The starting design was a 76-residue minibinder, three helices followed by a loop, set against an acetyltransferase from Alteromonadaceae (possibly just one domain of it).

Target sequence: MIDIHIISAEQTLAIRQQVLWPSHDLAFCRVPEDDTGEHYGAYLNGKLIMVASLFTSGNEIRLRKFACLPEHQAKGYGSKMLNYMVEQQAGKPLTSFWFDARCSAIGFYQRLGFLVTSEVFDKHGVAYVKMAKAL

Starting binder: SDEEAQELTREYARRIDALKHLLRENRGDPAARRRLRRRIQALEMELFRRLIEITGSKRAAEEIMAGSFPDQDYGR

Every structure and binding effect described here was predicted by computer, and none was measured. The binder's first helix lay against target Pro22 through His24, Pro70 and Glu71. Its second helix covered target His124 through Val126, and its third reached target Gln73, Ala74, Phe108 and Tyr109. The closing loop ran past target Leu20, Arg64, Lys123 and Tyr128. Each mutant was made from the current lead, initially this design, and compared with it.

The first mutant changed Phe48 to Arg in helix 2, where the ring had rested on target Ser104. This was computed to be unfavorable. Arginine still touched Ser104 and hydrogen bonded to its backbone, but helix 1 lost contacts with target Ser23, Pro70 and His124, which may have outweighed the gains.

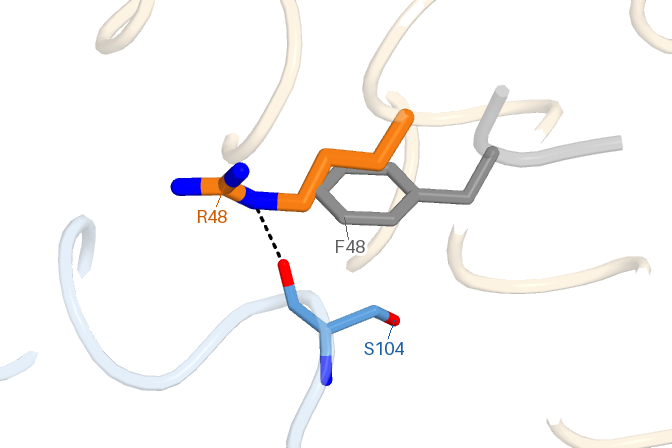
Phe48 to Arg beside target Ser104, with the old side chain gray, the new one orange and the target's residues blue. These views use one predicted model apiece and draw its polar contacts as dashes; some don't hold up in repeat predictions, and the text doesn't count them.

Also in helix 2, Arg37 to Lys replaced a side chain lying against target His124 and Gly125. The swap was computed to be favorable, and this mutant became the current lead. Lysine kept that packing and added a salt bridge to target Asp122, probably because the shorter chain placed its charge better. Binder Tyr74 also picked up target Trp21.

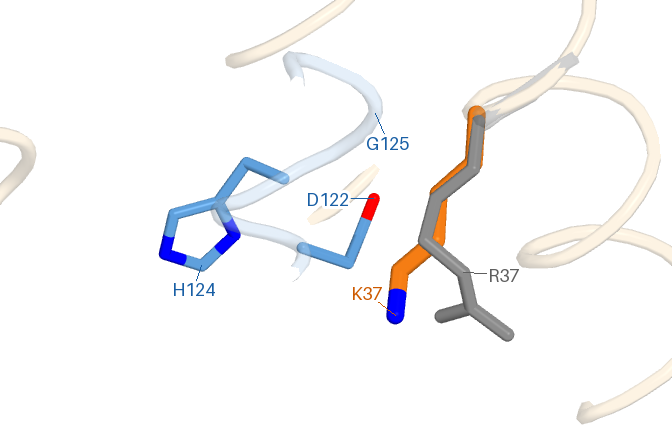
Arg37 to Lys with target Asp122, His124 and Gly125.

Phe48 to Ala, Glu62 to Tyr and Phe69 to Val came together. Phe48 had touched target Ser104, Glu62 in helix 3 had paired with target Arg111, and Phe69 in the loop had leaned on target Arg102. The set was computed to be strongly unfavorable. No reliable bound structure emerged, so lost aromatic packing and charge pairing were only plausible causes.

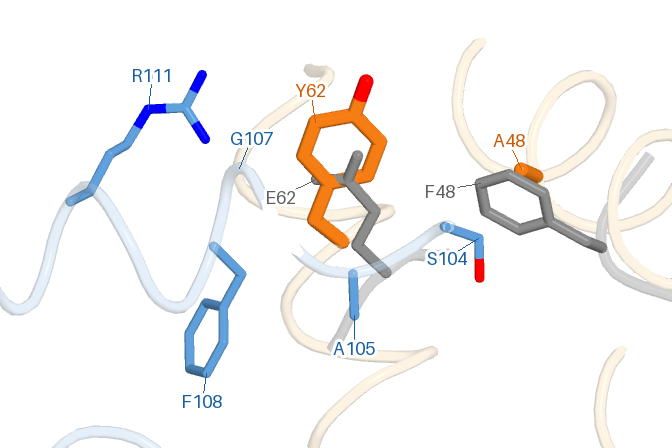
Glu62 to Tyr and Phe48 to Ala near target Ser104, Gly107 and Arg111.

The next mutant combined Lys37 to Gln, at the salt bridge with target Asp122, and Ala60 to Leu, at a helix 3 position that grazed target Ala74. It was computed to be unfavorable. Leucine reached Ala74, but glutamine retained only target Gly125. Losing the charge pair seemed the likelier cost, though neither mutation was tested alone.

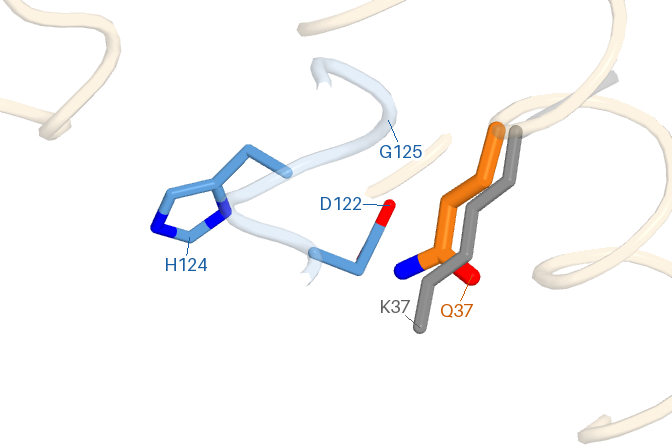
Lys37 to Gln with target Asp122, His124 and Gly125.

Arg10 to Gln was paired with Ile64 to Gly. Arg10 in helix 1 had touched target Pro70 and bridged to Glu71, while Ile64 in helix 3 had covered target Gln73 and Ala74. Computed to be highly unfavorable, this mutant could not be placed on the target with confidence. Glutamine lacks the charge, and glycine removes packing and tends to loosen helices, so either could have contributed.

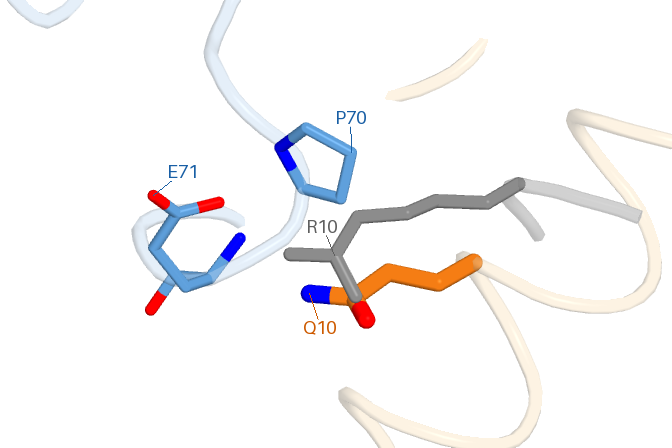
Arg10 to Gln beside target Pro70 and Glu71.

Arg59 to His, Glu63 to Lys and Gln72 to Lys followed. In helix 3, Arg59 had sat against the like-charged target Arg111, and Glu63 had touched target Ala74 and Phe108 while hydrogen bonding to the Gly76 backbone. Gln72 in the loop had brushed target Lys65, Lys123 and Tyr128. The combination was computed to be strongly unfavorable. Its placement was uncertain, but the lysines may have suited neither the backbone site nor the target's nearby positive charges.

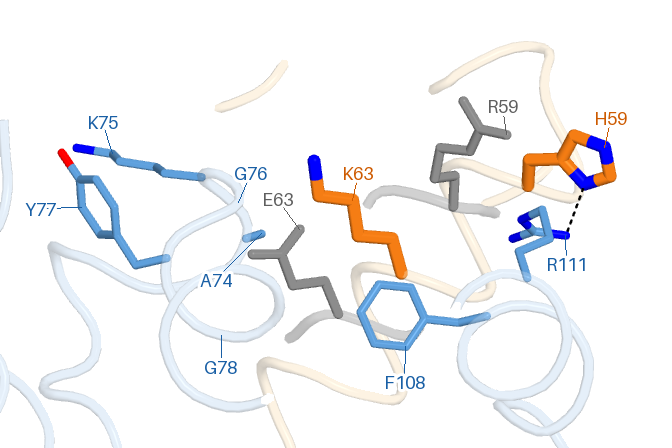
Glu63 to Lys and Arg59 to His near target Ala74, Gly76, Phe108 and Arg111.

Another mutant carried Arg24 to Trp, Asp71 to Glu and Arg76 to Gln. Arg24 in helix 1 had contacted target His24 and Phe28, while both loop residues made only glancing contacts, including with target Arg64. The result was computed to be about neutral, and the current lead stayed. Trp24 and Gln76 found no stable partners, whereas Glu71 hydrogen bonded to the backbone of target Lys65, perhaps offsetting the losses.

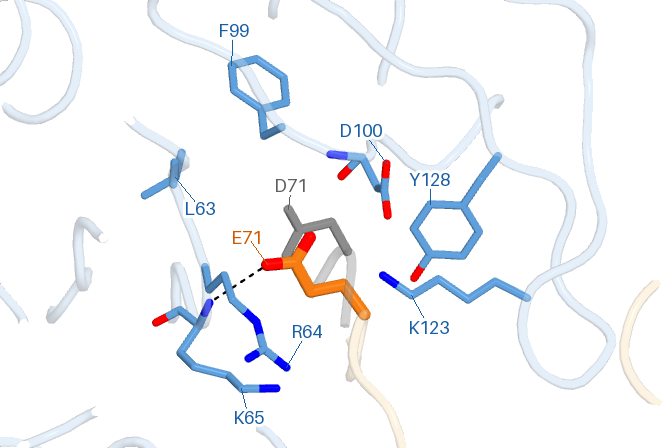
Asp71 to Glu among target Arg64, Lys65, Lys123 and Tyr128.

Asp71 to Tyr, made alone, replaced an acid sitting loosely near target Arg64, Lys65, Lys123 and Tyr128. It was computed to be unfavorable. The ring settled on Tyr128, but binder Tyr74 lost target Trp21. Since glutamate had been tolerated here, this basic patch probably preferred a negative charge.

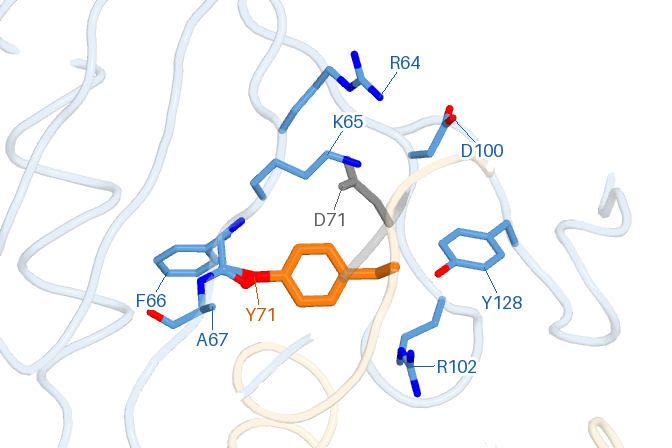
Asp71 to Tyr among target Arg64, Lys65, Asp100 and Tyr128.

Further along the loop, Asp73 to Asn neutralized a residue lightly touching target Trp21, Arg64, Lys65, Lys123 and His124. This was computed to make little difference and was not kept. Asparagine lay against His124, while binder Arg10 lost its salt bridge to target Glu71, possibly an even trade.

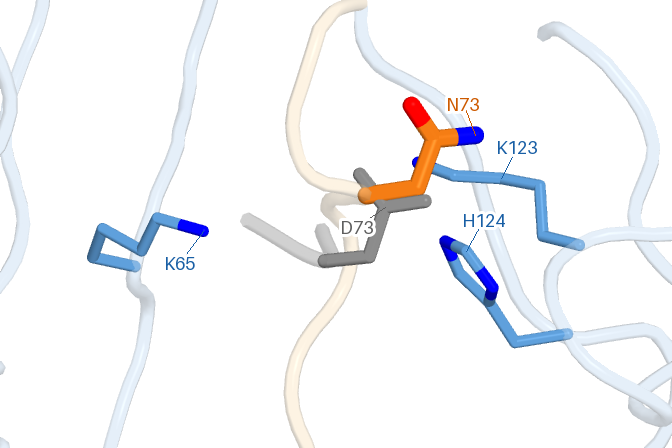
Asp73 to Asn with target Lys65, Lys123 and His124.

Glu63 to Asp, Gln72 to Leu and Gly75 to Tyr were tried jointly. Glu63 had bonded to the target Gly76 backbone, Gln72 had skimmed target Tyr128, and Gly75 in the loop had no regular partner. Together they were computed to be unfavorable. Leu72 met Tyr128 and Tyr75 stayed unengaged. Asp63 paired with target Arg111 but lost the backbone bond, suggesting that it was too short to reach.

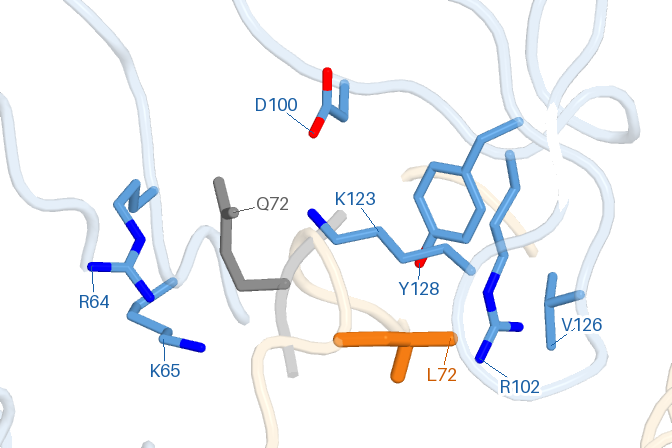
Gln72 to Leu near target Lys65, Lys123 and Tyr128.

Leu23 to Thr and Ala66 to Gly altered a helix 1 contact with target His124 and a helix 3 contact with target Phe108 and Tyr109. The pair was computed to be very unfavorable. Threonine lost its hold on the target, and glycine made only a backbone hydrogen bond to Tyr109. Reduced nonpolar packing at either site could have been responsible.

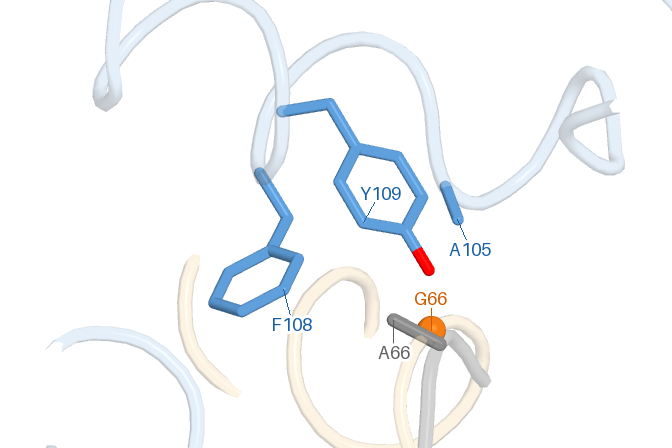
Ala66 to Gly with target Ala105, Phe108 and Tyr109.

In the loop, Pro70 to Asp accompanied Gln72 to Phe. The proline had rested on target Leu20, and the glutamine had only grazed its target neighbors. This mutant was computed to be favorable, and both mutations entered the current lead. Asp70 formed a salt bridge with target Lys65 and a backbone hydrogen bond to target Tyr128, while Phe72 spread over target Lys123, His124 and Val126. Charge pairing, broader packing or both may have helped.

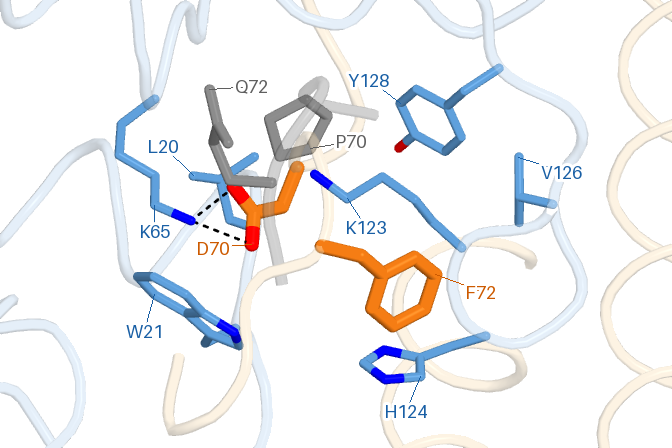
Gln72 to Phe and Pro70 to Asp with target Leu20, Lys65, Lys123, His124 and Val126.

Then came Arg59 to Glu, beside target Arg111, with Asp70 to Ser and Phe72 to Gln at those new loop contacts. The net effect was computed to be roughly neutral, leaving the current lead in place. Glu59 touched Arg111 without a salt bridge. Ser70 met target Trp21 and hydrogen bonded to target Lys65, Arg102 and Tyr128, while Gln72 lay on target Lys123 and Tyr128. These contacts apparently compensated for the ones removed.

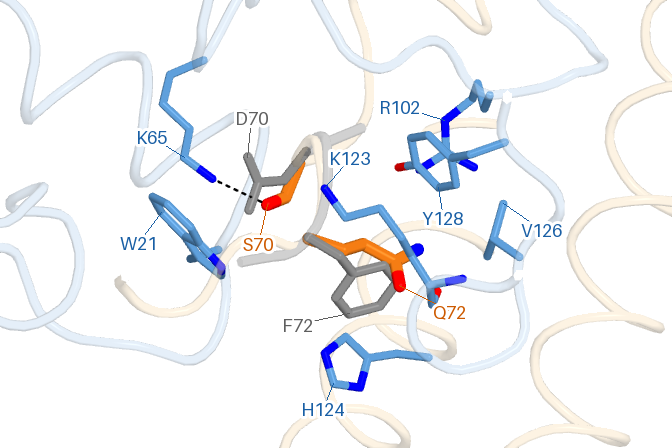
Asp70 to Ser and Phe72 to Gln with target Trp21, Lys65, Arg102, Lys123 and Tyr128.

Glu63 to Lys was next made by itself, at the residue bonded to the target Gly76 backbone. The charge reversal was computed to be strongly unfavorable. Lysine still touched target Ala74 and Phe108, but the hydrogen bond was gone. The site likely needed an acceptor for a backbone NH, which a lysine side chain cannot supply.

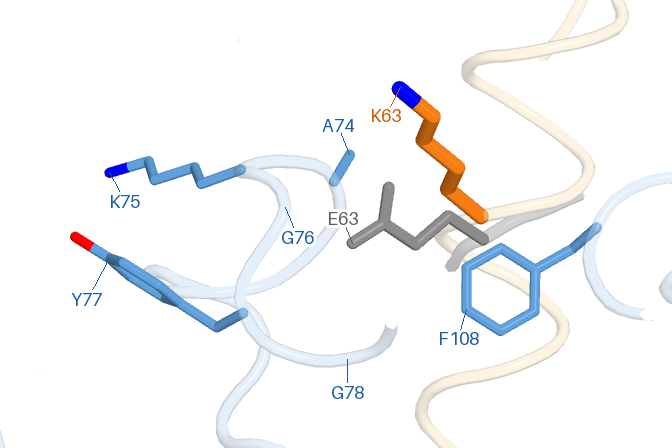
Glu63 to Lys beside target Ala74, Gly76 and Phe108.

Asp70 to Val with Phe72 to Gln replaced the partner of target Lys65 and the ring covering target Lys123, His124 and Val126. This was computed to be unfavorable. Val70 moved against target Leu63 and Phe66, and Gln72 against target Leu20, implying a rearranged loop. Glutamine had been tolerated alongside Ser70 and Glu59, so suspicion fell on valine, without proof.

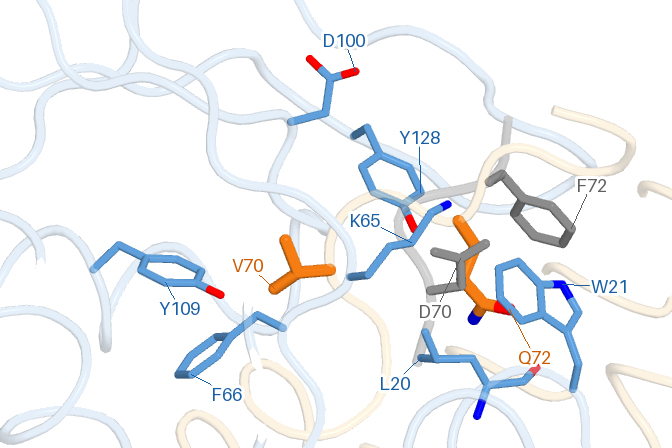
Asp70 to Val and Phe72 to Gln near target Leu20, Lys65 and Phe66, with the old binder laid onto the new pose.

Glu63 to Tyr put an aromatic ring where the acid had met target Ala74, Gly76 and Phe108. It was computed to be highly unfavorable. With no trustworthy bound arrangement to inspect, the inference was that a bulky neutral ring could not stand in for the carboxylate.

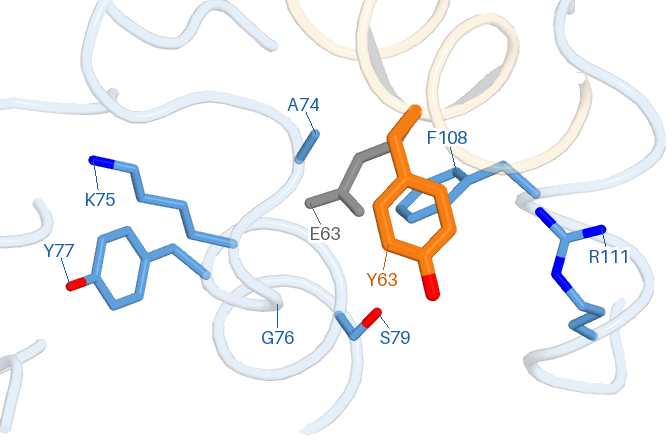
Glu63 to Tyr near target Ala74, Gly76, Phe108 and Arg111.

Within helix 1, Thr9 to Tyr was combined with Leu23 to Asn. Thr9 had scarcely reached target Gln73, and Leu23 had pressed on target His124. The mutant was computed to be unfavorable. Tyrosine gained target Pro70, but asparagine largely let go of His124. As with Thr23, a polar replacement may have cost useful packing, though neither case isolated it.

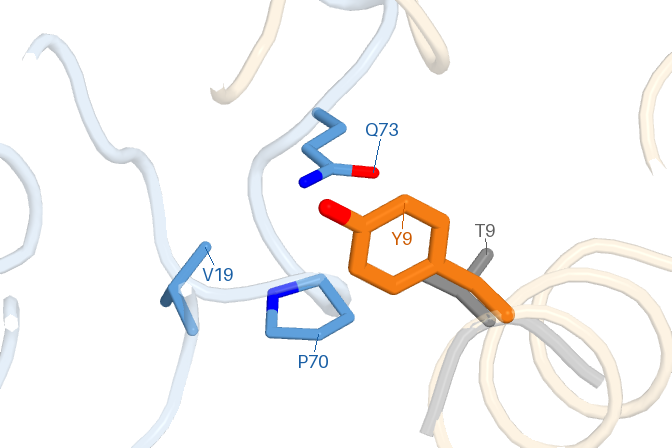
Thr9 to Tyr with target Val19, Pro70 and Gln73.

Arg24 to Asn, Gly67 to Leu and Asp70 to Pro were made together. Arg24 by then only brushed target Phe28, Gly67 in helix 3 shared a backbone hydrogen bond with target Cys68, and Asp70 paired with target Lys65. Computed to be favorable, the whole set passed into the current lead. Leu67 kept the backbone bond and added packing against target Phe66, Cys68 and Gln73. The restored proline lay on target Leu20 and Trp21, its backbone bonding to target Arg102 and Tyr128, while Asn24 had no lasting contact. Binder Glu63 switched its backbone partner from target Gly76 to Ala74. The added nonpolar contact plausibly outweighed the lost charge pairing.

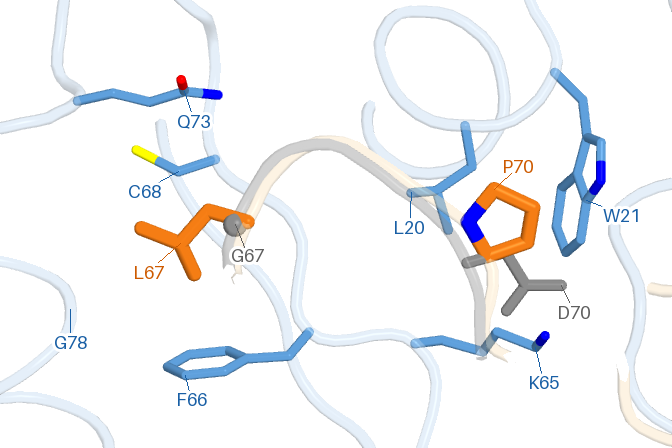
Gly67 to Leu and Asp70 to Pro with target Leu20, Trp21, Lys65, Phe66, Cys68 and Gln73.

Glu44 to Asp and Leu67 to Gly shortened a helix 2 acid contacting target Arg102, Ser104 and Val126, and removed the side chain against target Phe66, Cys68 and Gln73. The pair was computed to be unfavorable and was dropped. Asp44 kept the salt bridge to Arg102 but lost the hydrogen bond to Ser104, and Gly67 offered only backbone bonds. Either loss could have mattered.

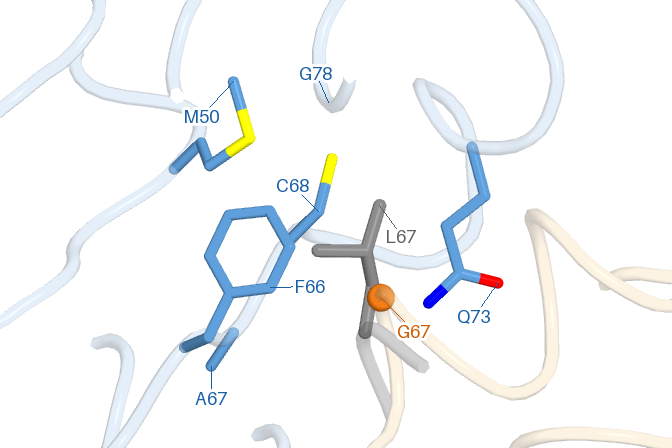
Leu67 to Gly with target Phe66, Cys68 and Gln73.

The best design overall therefore differed from the start by Arg24 to Asn, Arg37 to Lys, Gly67 to Leu and Gln72 to Phe. It was computed to be far more favorable than the start, with a confidently predicted interface.

Final binder: SDEEAQELTREYARRIDALKHLLNENRGDPAARRRLKRRIQALEMELFRRLIEITGSKRAAEEIMALSFPDFDYGR

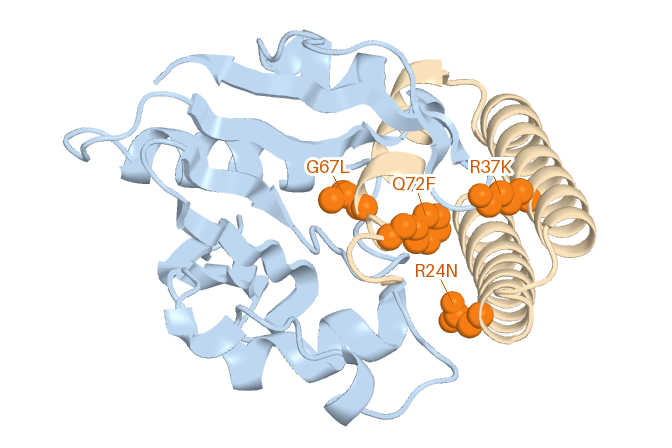
The whole final complex, with the target pale blue, the binder pale orange and side chains that differ from the start as orange spheres.

The predictions most clearly favored glutamate at binder position 63, hydrogen bonding to the target backbone around Ala74 to Gly76, and lysine at 37, pairing with target Asp122. Single mutations also supported phenylalanine over arginine at 48 and an acid over tyrosine at 71, near target Arg64 and Lys65.

Combined mutants suggested, less firmly, nonpolar packing from binder Leu23 on target His124, binder Ala66 on target Phe108 and Tyr109, and binder Leu67 on target Phe66 and Cys68, along with binder Glu44 spanning target Arg102 and Ser104. The loop accepted several arrangements, with Pro70 and Phe72 in the best design. The main things to avoid, by these predictions, were lysine or tyrosine at 63, combinations that put glycine at 64, 66 or 67, and removing binder Phe48, Glu62 and Phe69 together.